The target is a putative phosphatase, annotated as resembling the C-terminal domain of histone macro H2A1.

Target sequence: MNIIRGDLIELAKAGIFDVIIHGCNCQCRMGRGIALTIKQQFPEAYAADCQTEIGDRNKLGTFTSVDIDRDGFNFTIVNGYTQFHWQGEGVLADYDAIRSVFRSVKQKFAGKRIGYPKIGAGLAKGDWEIIAAIVESELAGENHTYVEFVSQ

Starting binder sequence: MSELKKEELKEKMNGVFEIVRKFIDKFGLSEKVREAFDNYRDIFDEAFDIIAKKYPENLEQFVENYIEDMLDDLEEIIEEE

Predicted starting complex, target first:
Amino acid sequence: MNIIRGDLIELAKAGIFDVIIHGCNCQCRMGRGIALTIKQQFPEAYAADCQTEIGDRNKLGTFTSVDIDRDGFNFTIVNGYTQFHWQGEGVLADYDAIRSVFRSVKQKFAGKRIGYPKIGAGLAKGDWEIIAAIVESELAGENHTYVEFVSQ
Amino acid sequence: MSELKKEELKEKMNGVFEIVRKFIDKFGLSEKVREAFDNYRDIFDEAFDIIAKKYPENLEQFVENYIEDMLDDLEEIIEEE
Repeated sequence: MNIIRGDLIELAKAGIFDVIIHGCNCQCRMGRGIALTIKQQFPEAYAADCQTEIGDRNKLGTFTSVDIDRDGFNFTIVNGYTQFHWQGEGVLADYDAIRSVFRSVKQKFAGKRIGYPKIGAGLAKGDWEIIAAIVESELAGENHTYVEFVSQ
Repeated sequence: MSELKKEELKEKMNGVFEIVRKFIDKFGLSEKVREAFDNYRDIFDEAFDIIAKKYPENLEQFVENYIEDMLDDLEEIIEEE
């Protein structure tokens, strides 16, 4: 797994990645963490999430995406549906959904430079060692990078 | 979606913003609450326009969800303080 320290959003804006992925709940709510930053800076991605059905469990393991082609930016944002709700007891991250999202991302974005944060391991309470192993398995052979957040 | 319906939805959201602004002012709520509210106001117009253009059938759902999200976030900040 390629690992760099930085800000995933700023690296995408700088042309380091062709595709970035973040975890979304199925409630059309981008309220915290990197999802909030994406909502604020790229309302296109927020709109793509908001056009889906609120609370639809069938979204788990799927994604929506949008191409950003403005202000010198040229990359894709993927809203990966990796948890059902943003609230709950215990682990909110759905490991099967994470696997399905990354498998689908490989199918659609093969050969692209792919960047992602610690999906499912923050507020969703997922085990990053498990999630990282899933990502390595599903993106095997692809150019993919985990960006460990460091504020600038 | 008719232009009248879009105008009604925009006026609905603007009315909610005004009510919330008056509430924040009346009770002297924190700078953190004000900043969160201002962020919601700043994002709305562009997101609304994108939904209205690309996903017009979802525009009412979007406005309703946007209101609920804002109120939930502000309430959470107030309760933490």

All structures and binding effects described here come from computation, and none has been measured.

The first mutant carries I50L, in helix 2 of the binder, where the isoleucine rests against target P43, E44 and A47. Compared with the running best, here the starting design, I50L produces far looser predicted binding and is dropped. No reliable bound arrangement emerges. Leucine is equally hydrophobic but branches farther from the backbone, so side-chain shape probably matters here.

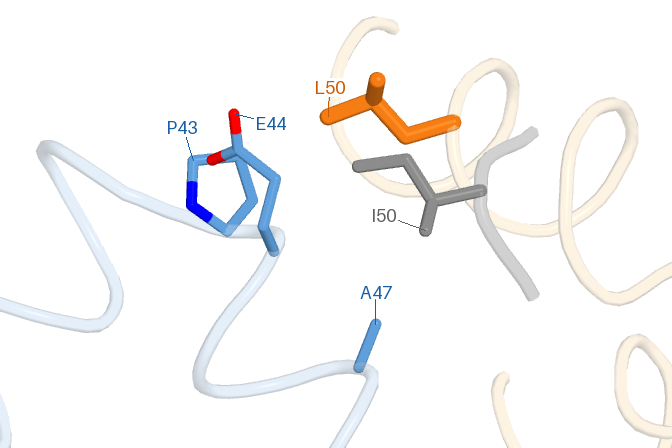
I50L beside target P43, E44 and A47, with the old side chain in gray, the new one in orange and target residues in blue. Dashes in these pictures mark polar contacts in a single prediction; the text counts only contacts that most of the models share.

N58D, Y66H and E76K alter helix 3, where N58 hydrogen-bonds to the backbone of target Q51, Y66 touches target Y46, and E76 forms a salt bridge with target R32. Their predicted effect on binding is strongly unfavorable, and the complex cannot be modelled with confidence. Placing lysine opposite arginine is a plausible cost, although the three mutations cannot be separated.

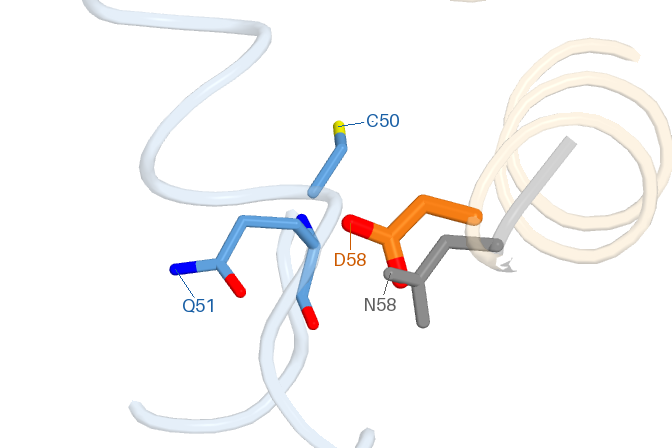
N58D near target C50 and Q51, with the mutant laid onto the earlier pose.

I43F replaces a helix 2 isoleucine lying against target K39 and Q40. Set against the running best, the mutant is predicted to be far inferior, with no dependable pose. The rigid ring may be hard to accommodate in this arrangement of the helices.

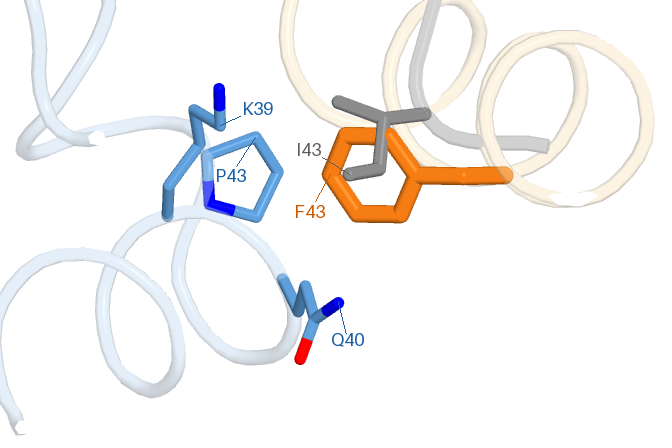
I43F with target K39, Q40 and P43.

Y40H and N65H change one residue in each contacting helix. Binder Y40 hydrogen-bonds to target K39, while N65 hydrogen-bonds to the backbone of target C28 and touches I54. Incorporating both is expected to boost affinity, and this mutant becomes the running best. H40 only grazes K39, but H65 keeps the backbone bond and adds contact with C28 itself. Binder D69 gains bonds to target K39 and Y46, and binder E46 pairs with target R70, while binder Q61 and D73 lose polar contacts. The gain may reflect the histidine ring at 65, a K39 freed to pair with D69, or both.

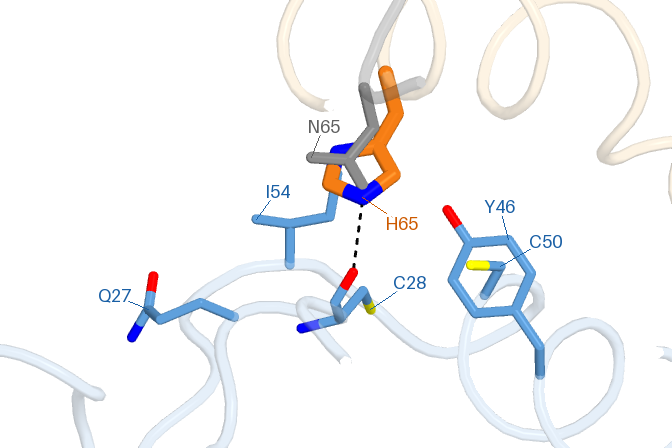
N65H among target Q27, C28, Y46, C50 and I54.

Q61D, D72S and E76D lie along helix 3. Binder Q61 brushes target C50 and T52, and D72 and E76 form salt bridges with target R29 and R32, respectively. The computed verdict is a loss. D76 retains its bridge, but S72 offers R29 only a hydrogen bond and D61 has no stable partner. Weaker charge pairing with R29 may contribute.

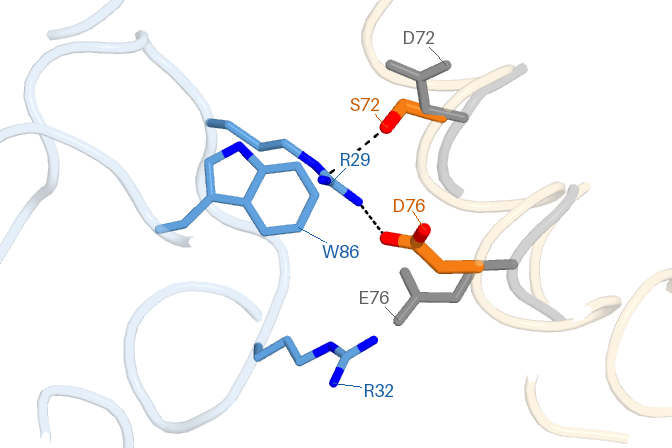
D72S and E76D with target R29, R32 and W86.

E46G and F62K replace a binder glutamate that contacts target P43 and R70 and a phenylalanine that lies against target Y46 and C50. Relative to the running best, they give much looser predicted binding and no credible pose. Glycine could destabilize helix 2, and lysine would bring a charge onto a largely nonpolar patch.

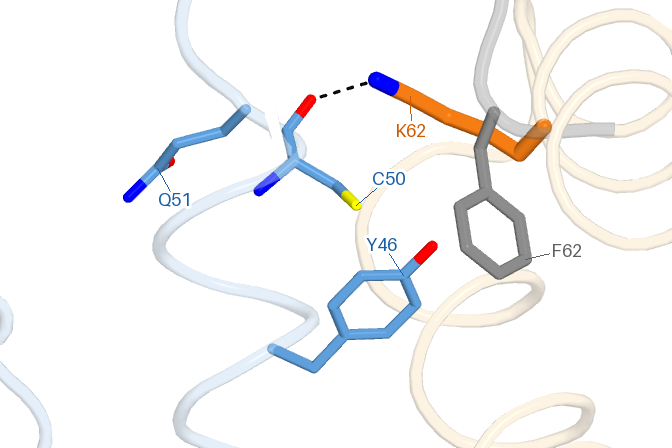
F62K facing target Y46, C50 and Q51.

The next mutant combines I50A, N58I and D73E. Binder I50 covers target P43, E44 and A47, N58 bonds to the backbone of target Q51, and D73 has no lasting contact. The predicted effect is strongly unfavorable, and the binder's placement is uncertain. Alanine gives up nonpolar surface and isoleucine cannot make the side-chain hydrogen bond, but neither mutation is isolated.

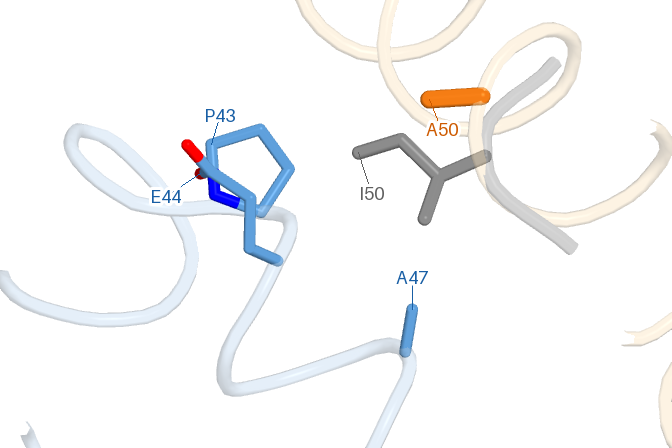
I50A near target P43, E44 and A47, with the mutant laid onto the earlier pose.

D69E lengthens a helix 3 aspartate that forms salt bridges with target R29 and K39 and a hydrogen bond with target Y46. Its predicted binding is far superior to that of the running best, which it replaces. E69 keeps the bonds to K39 and Y46 and still lies against R29, though without that salt bridge. Elsewhere, binder Q61 reaches target I54, and binder E46 no longer sits close to the like charge of target E44. The extra methylene may let the carboxylate reach its partners with less strain, although the contacts alone do not explain so large a gain.

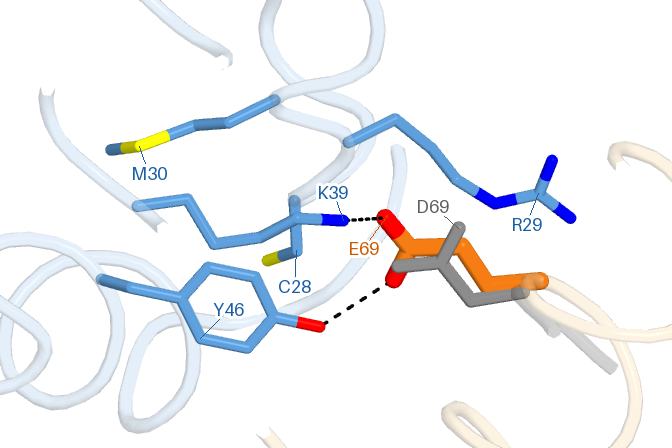
D69E among target C28, R29, M30, K39 and Y46.

I50L is next paired with E69R, changing the binder's contact with target P43, E44 and A47 and its bonds to target K39 and Y46. Incorporating the pair is expected to reduce affinity sharply, and no trustworthy pose is obtained. I50L was already costly alone, and arginine at 69 would probably be repelled by target R29 and K39.

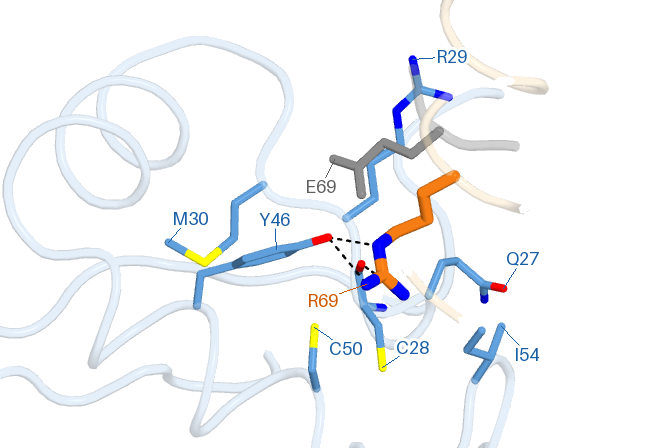
E69R with surrounding target residues, including R29, M30 and Y46.

Y55M changes the loop between helices 2 and 3, where the tyrosine spans target A47, A48 and Q51. The prediction for this mutation is a loss. Of those partners, methionine keeps only Q51, and binder I50 loses contact with target P43. In this pose, the flexible chain seems to cover the alanines less well than the broad ring.

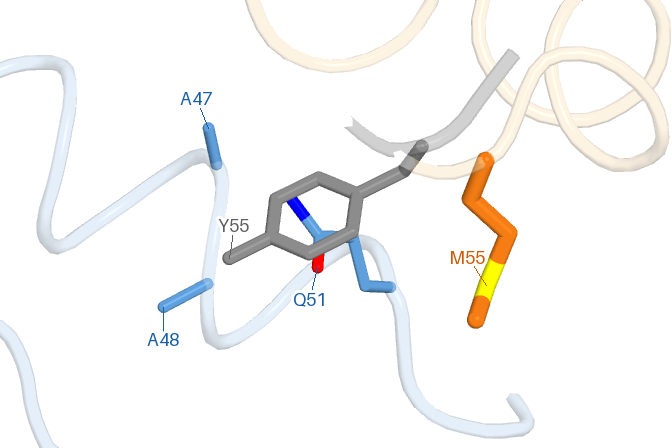
Y55M beside target A47, A48 and Q51.

N58L, Y66W and E69G act on helix 3, whose original residues bond to the target Q51 backbone, touch target Y46, and bond to target K39 and Y46, respectively. Together they produce far looser predicted binding than the running best. The pose shifts, with W66 touching K39 and Y46, L58 contacting Q51 without a hydrogen bond, and G69 scarcely reaching K39. Removal of the carboxylate is a likely contributor, given the effect of D69E alone.

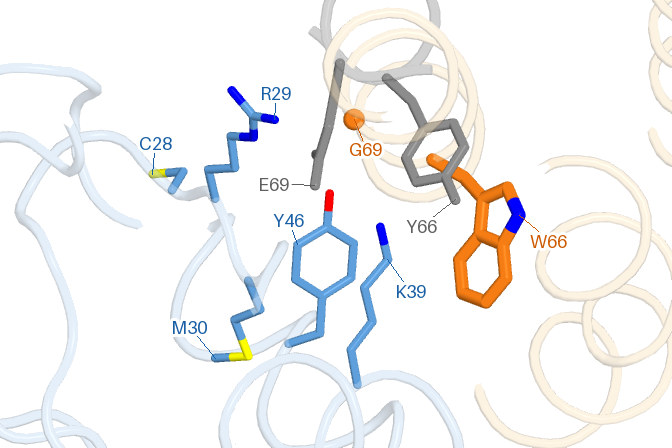
E69G and Y66W with target C28, R29, M30, K39 and Y46.

Q61F and F62Y alter helix 3 neighbors, the first touching target I54 and the second target Y46 and C50. Their computed effect is strongly unfavorable, leaving no convincing bound arrangement. Either the bulk at 61 or the added hydroxyl at 62 could crowd the interface.

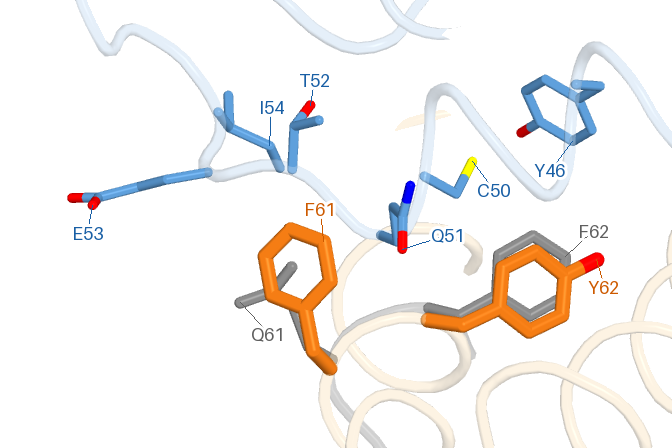
Q61F and F62Y with nearby target residues, including Y46, C50 and I54.

E46D, Q61V and H65S shorten three binder side chains. E46 meets target P43 and R70, Q61 meets target I54, and H65 touches target C28, R29 and I54 while bonding to the C28 backbone. Predicted binding is far inferior to that of the running best. In a shifted pose, D46 has no steady partner, V61 moves onto target C50, and S65 only skims target Y46 and C50. The shorter residues apparently cannot span the same gaps.

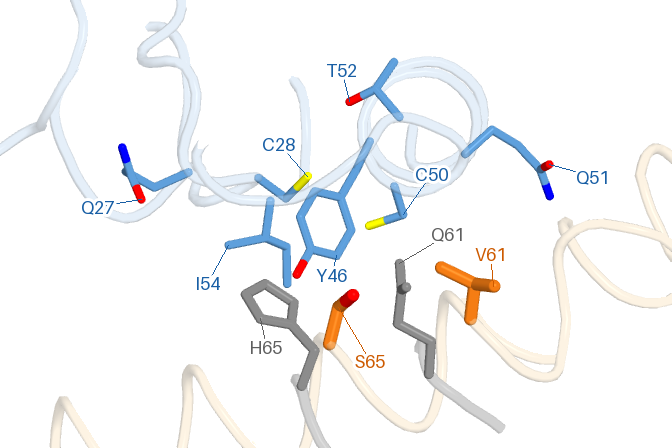
H65S and Q61V with surrounding target residues, including C28, Y46, C50 and I54.

A47W and H65V replace the binder's helix 2 alanine, which sits against target Y46, and the histidine bonded to the target C28 backbone. The pair is expected to reduce affinity greatly, and the binder finds no well-defined position. Tryptophan may not fit where a methyl group sufficed, and the valine side chain cannot hydrogen-bond.

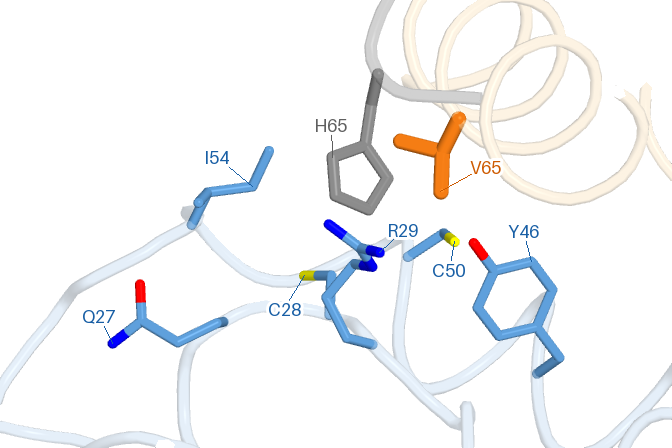
H65V with target Q27, C28, R29, Y46, C50 and I54.

I43H places a polar ring where the binder's isoleucine touches target K39, Q40 and Y46. The computed verdict is a large loss. Histidine retains only Q40, and the helix 2 contacts rearrange, with binder A47 and I51 meeting target P43 and binder E46 losing P43 and R70. With the rest of this sequence unchanged, the new contacts apparently fail to repay those lost.

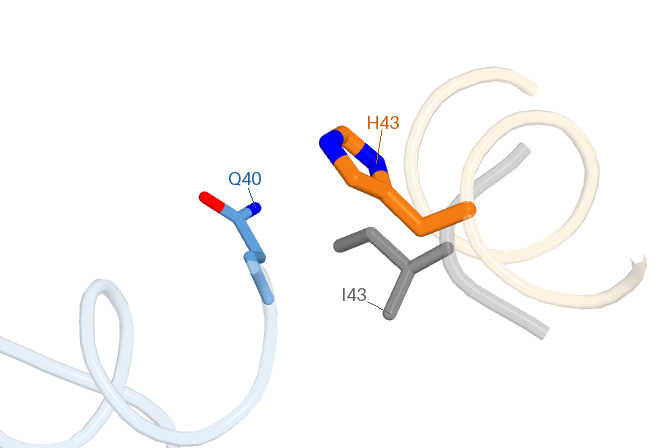
I43H beside target Q40, with the old binder laid onto the new pose.

A47G removes the binder methyl group that touches target Y46. Compared with the running best, it produces much looser predicted binding. Glycine makes only glancing contact with target P43, while binder I43 loses target Y46 and binder E46 loses its salt bridge. Alanine probably serves both to fill a small space and to stabilize the helix.

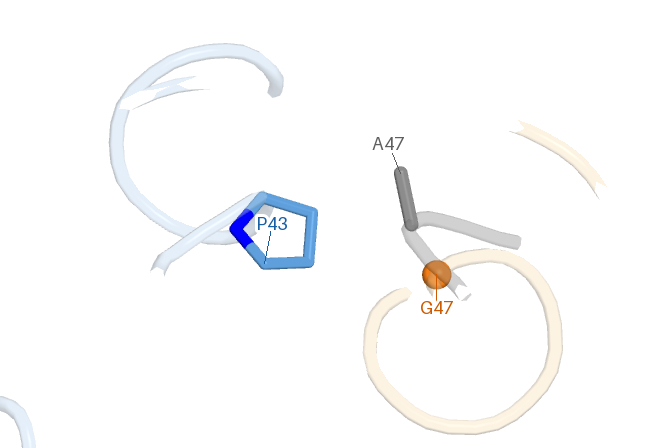
A47G beside target P43, with the old binder laid onto the new pose.

I50R introduces a charge at the binder position covering target P43, E44 and A47. Its predicted effect is strongly unfavorable. The arginine forms a salt bridge with E44, but it also lies against the like-charged target R70 and gives up P43 and A47. Taken with the leucine and alanine mutants, this suggests a preference for the shape and nonpolar bulk of isoleucine.

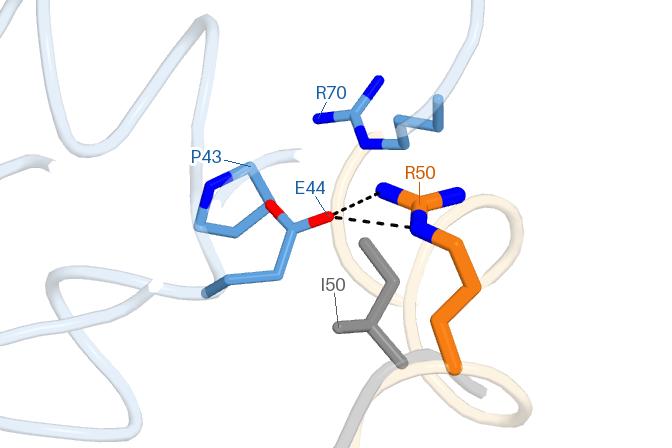
I50R with target P43, E44 and R70, with the old binder laid onto the new pose.

Y55Q, H65I and Y66D replace three binder rings. Y55 covers target A47, A48 and Q51, H65 bonds to the target C28 backbone, and Y66 touches target Y46. This mutant is predicted to bind far less well than the running best. Q55 hardly reaches Q51, I65 touches target C28, C50 and I54 without the backbone bond, and D66 hydrogen-bonds to Y46. That new bond probably cannot offset the lost packing.

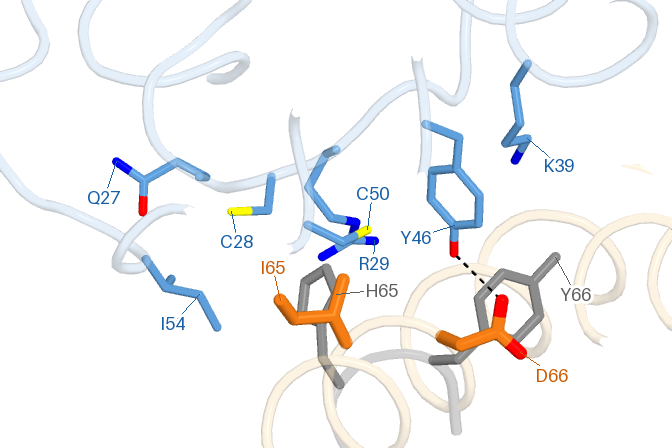
H65I and Y66D with surrounding target residues, including C28, Y46, C50 and I54.

I43H, Y55M and N58A are combined in one mutant. Binder I43 touches target K39, Q40 and Y46, Y55 covers target A47, A48 and Q51, and N58 bonds to the Q51 backbone. Incorporating all three is expected to boost affinity, and the mutant becomes the running best. H43 again contacts only Q40, and A58 touches Q51 without a hydrogen bond, but M55 now lies across target E44, A47, A48 and V66. Binder A47 and I51 gain target P43, and binder I50 gains target R70, which binder E46 loses. Since I43H and Y55M were each unfavorable alone, the mutations appear to depend on one another. The repositioned helix 2, perhaps helped by the smaller residue at 58, may give methionine a better site, but N58A is never tested alone.

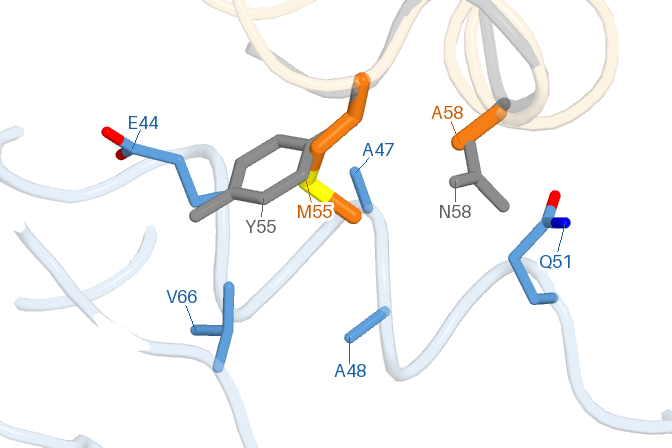
Y55M and N58A with target E44, A47, A48, Q51 and V66, with the old binder laid onto the new pose.

This mutant is the best design overall, carrying Y40H, I43H, Y55M, N58A, N65H and D69E. It is predicted to bind far better than the starting design, and its interface is modelled with confidence.

Final binder sequence: MSELKKEELKEKMNGVFEIVRKFIDKFGLSEKVREAFDNHRDHFDEAFDIIAKKMPEALEQFVEHYIEEMLDDLEEIIEEE

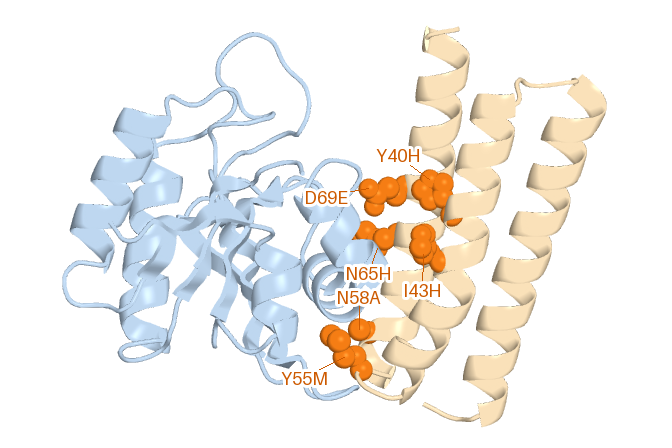
The final complex, with the target in pale blue, the binder in pale orange and side chains that differ from the start as orange spheres.

For this target, the predictions favor closely fitted nonpolar side chains along the helical surface from P43 to Q51. The binder supplies a small alanine at 47, isoleucines at 50 and 51, and phenylalanine at 62 against target Y46. Histidine at 65 suits the site bordered by target C28, C50 and I54, and tyrosine at 66 lies against target K39, although mutations at 62, 65 and 66 were tested only in combinations and 51 was not varied.

The target's basic patch favors acidic partners. The clearest preference is glutamate at binder position 69, which in the final model bonds to target K39, Y46 and the backbone of M30 and G31, supported by binder D72 and E76 opposite target R29 and R32. The predictions argue against positive charge facing this patch, against replacing binder I50, and against glycine or a bulky ring at binder position 47. Histidine at 43 and methionine at 55 are favored together with alanine at 58, but neither is favored as a single mutation.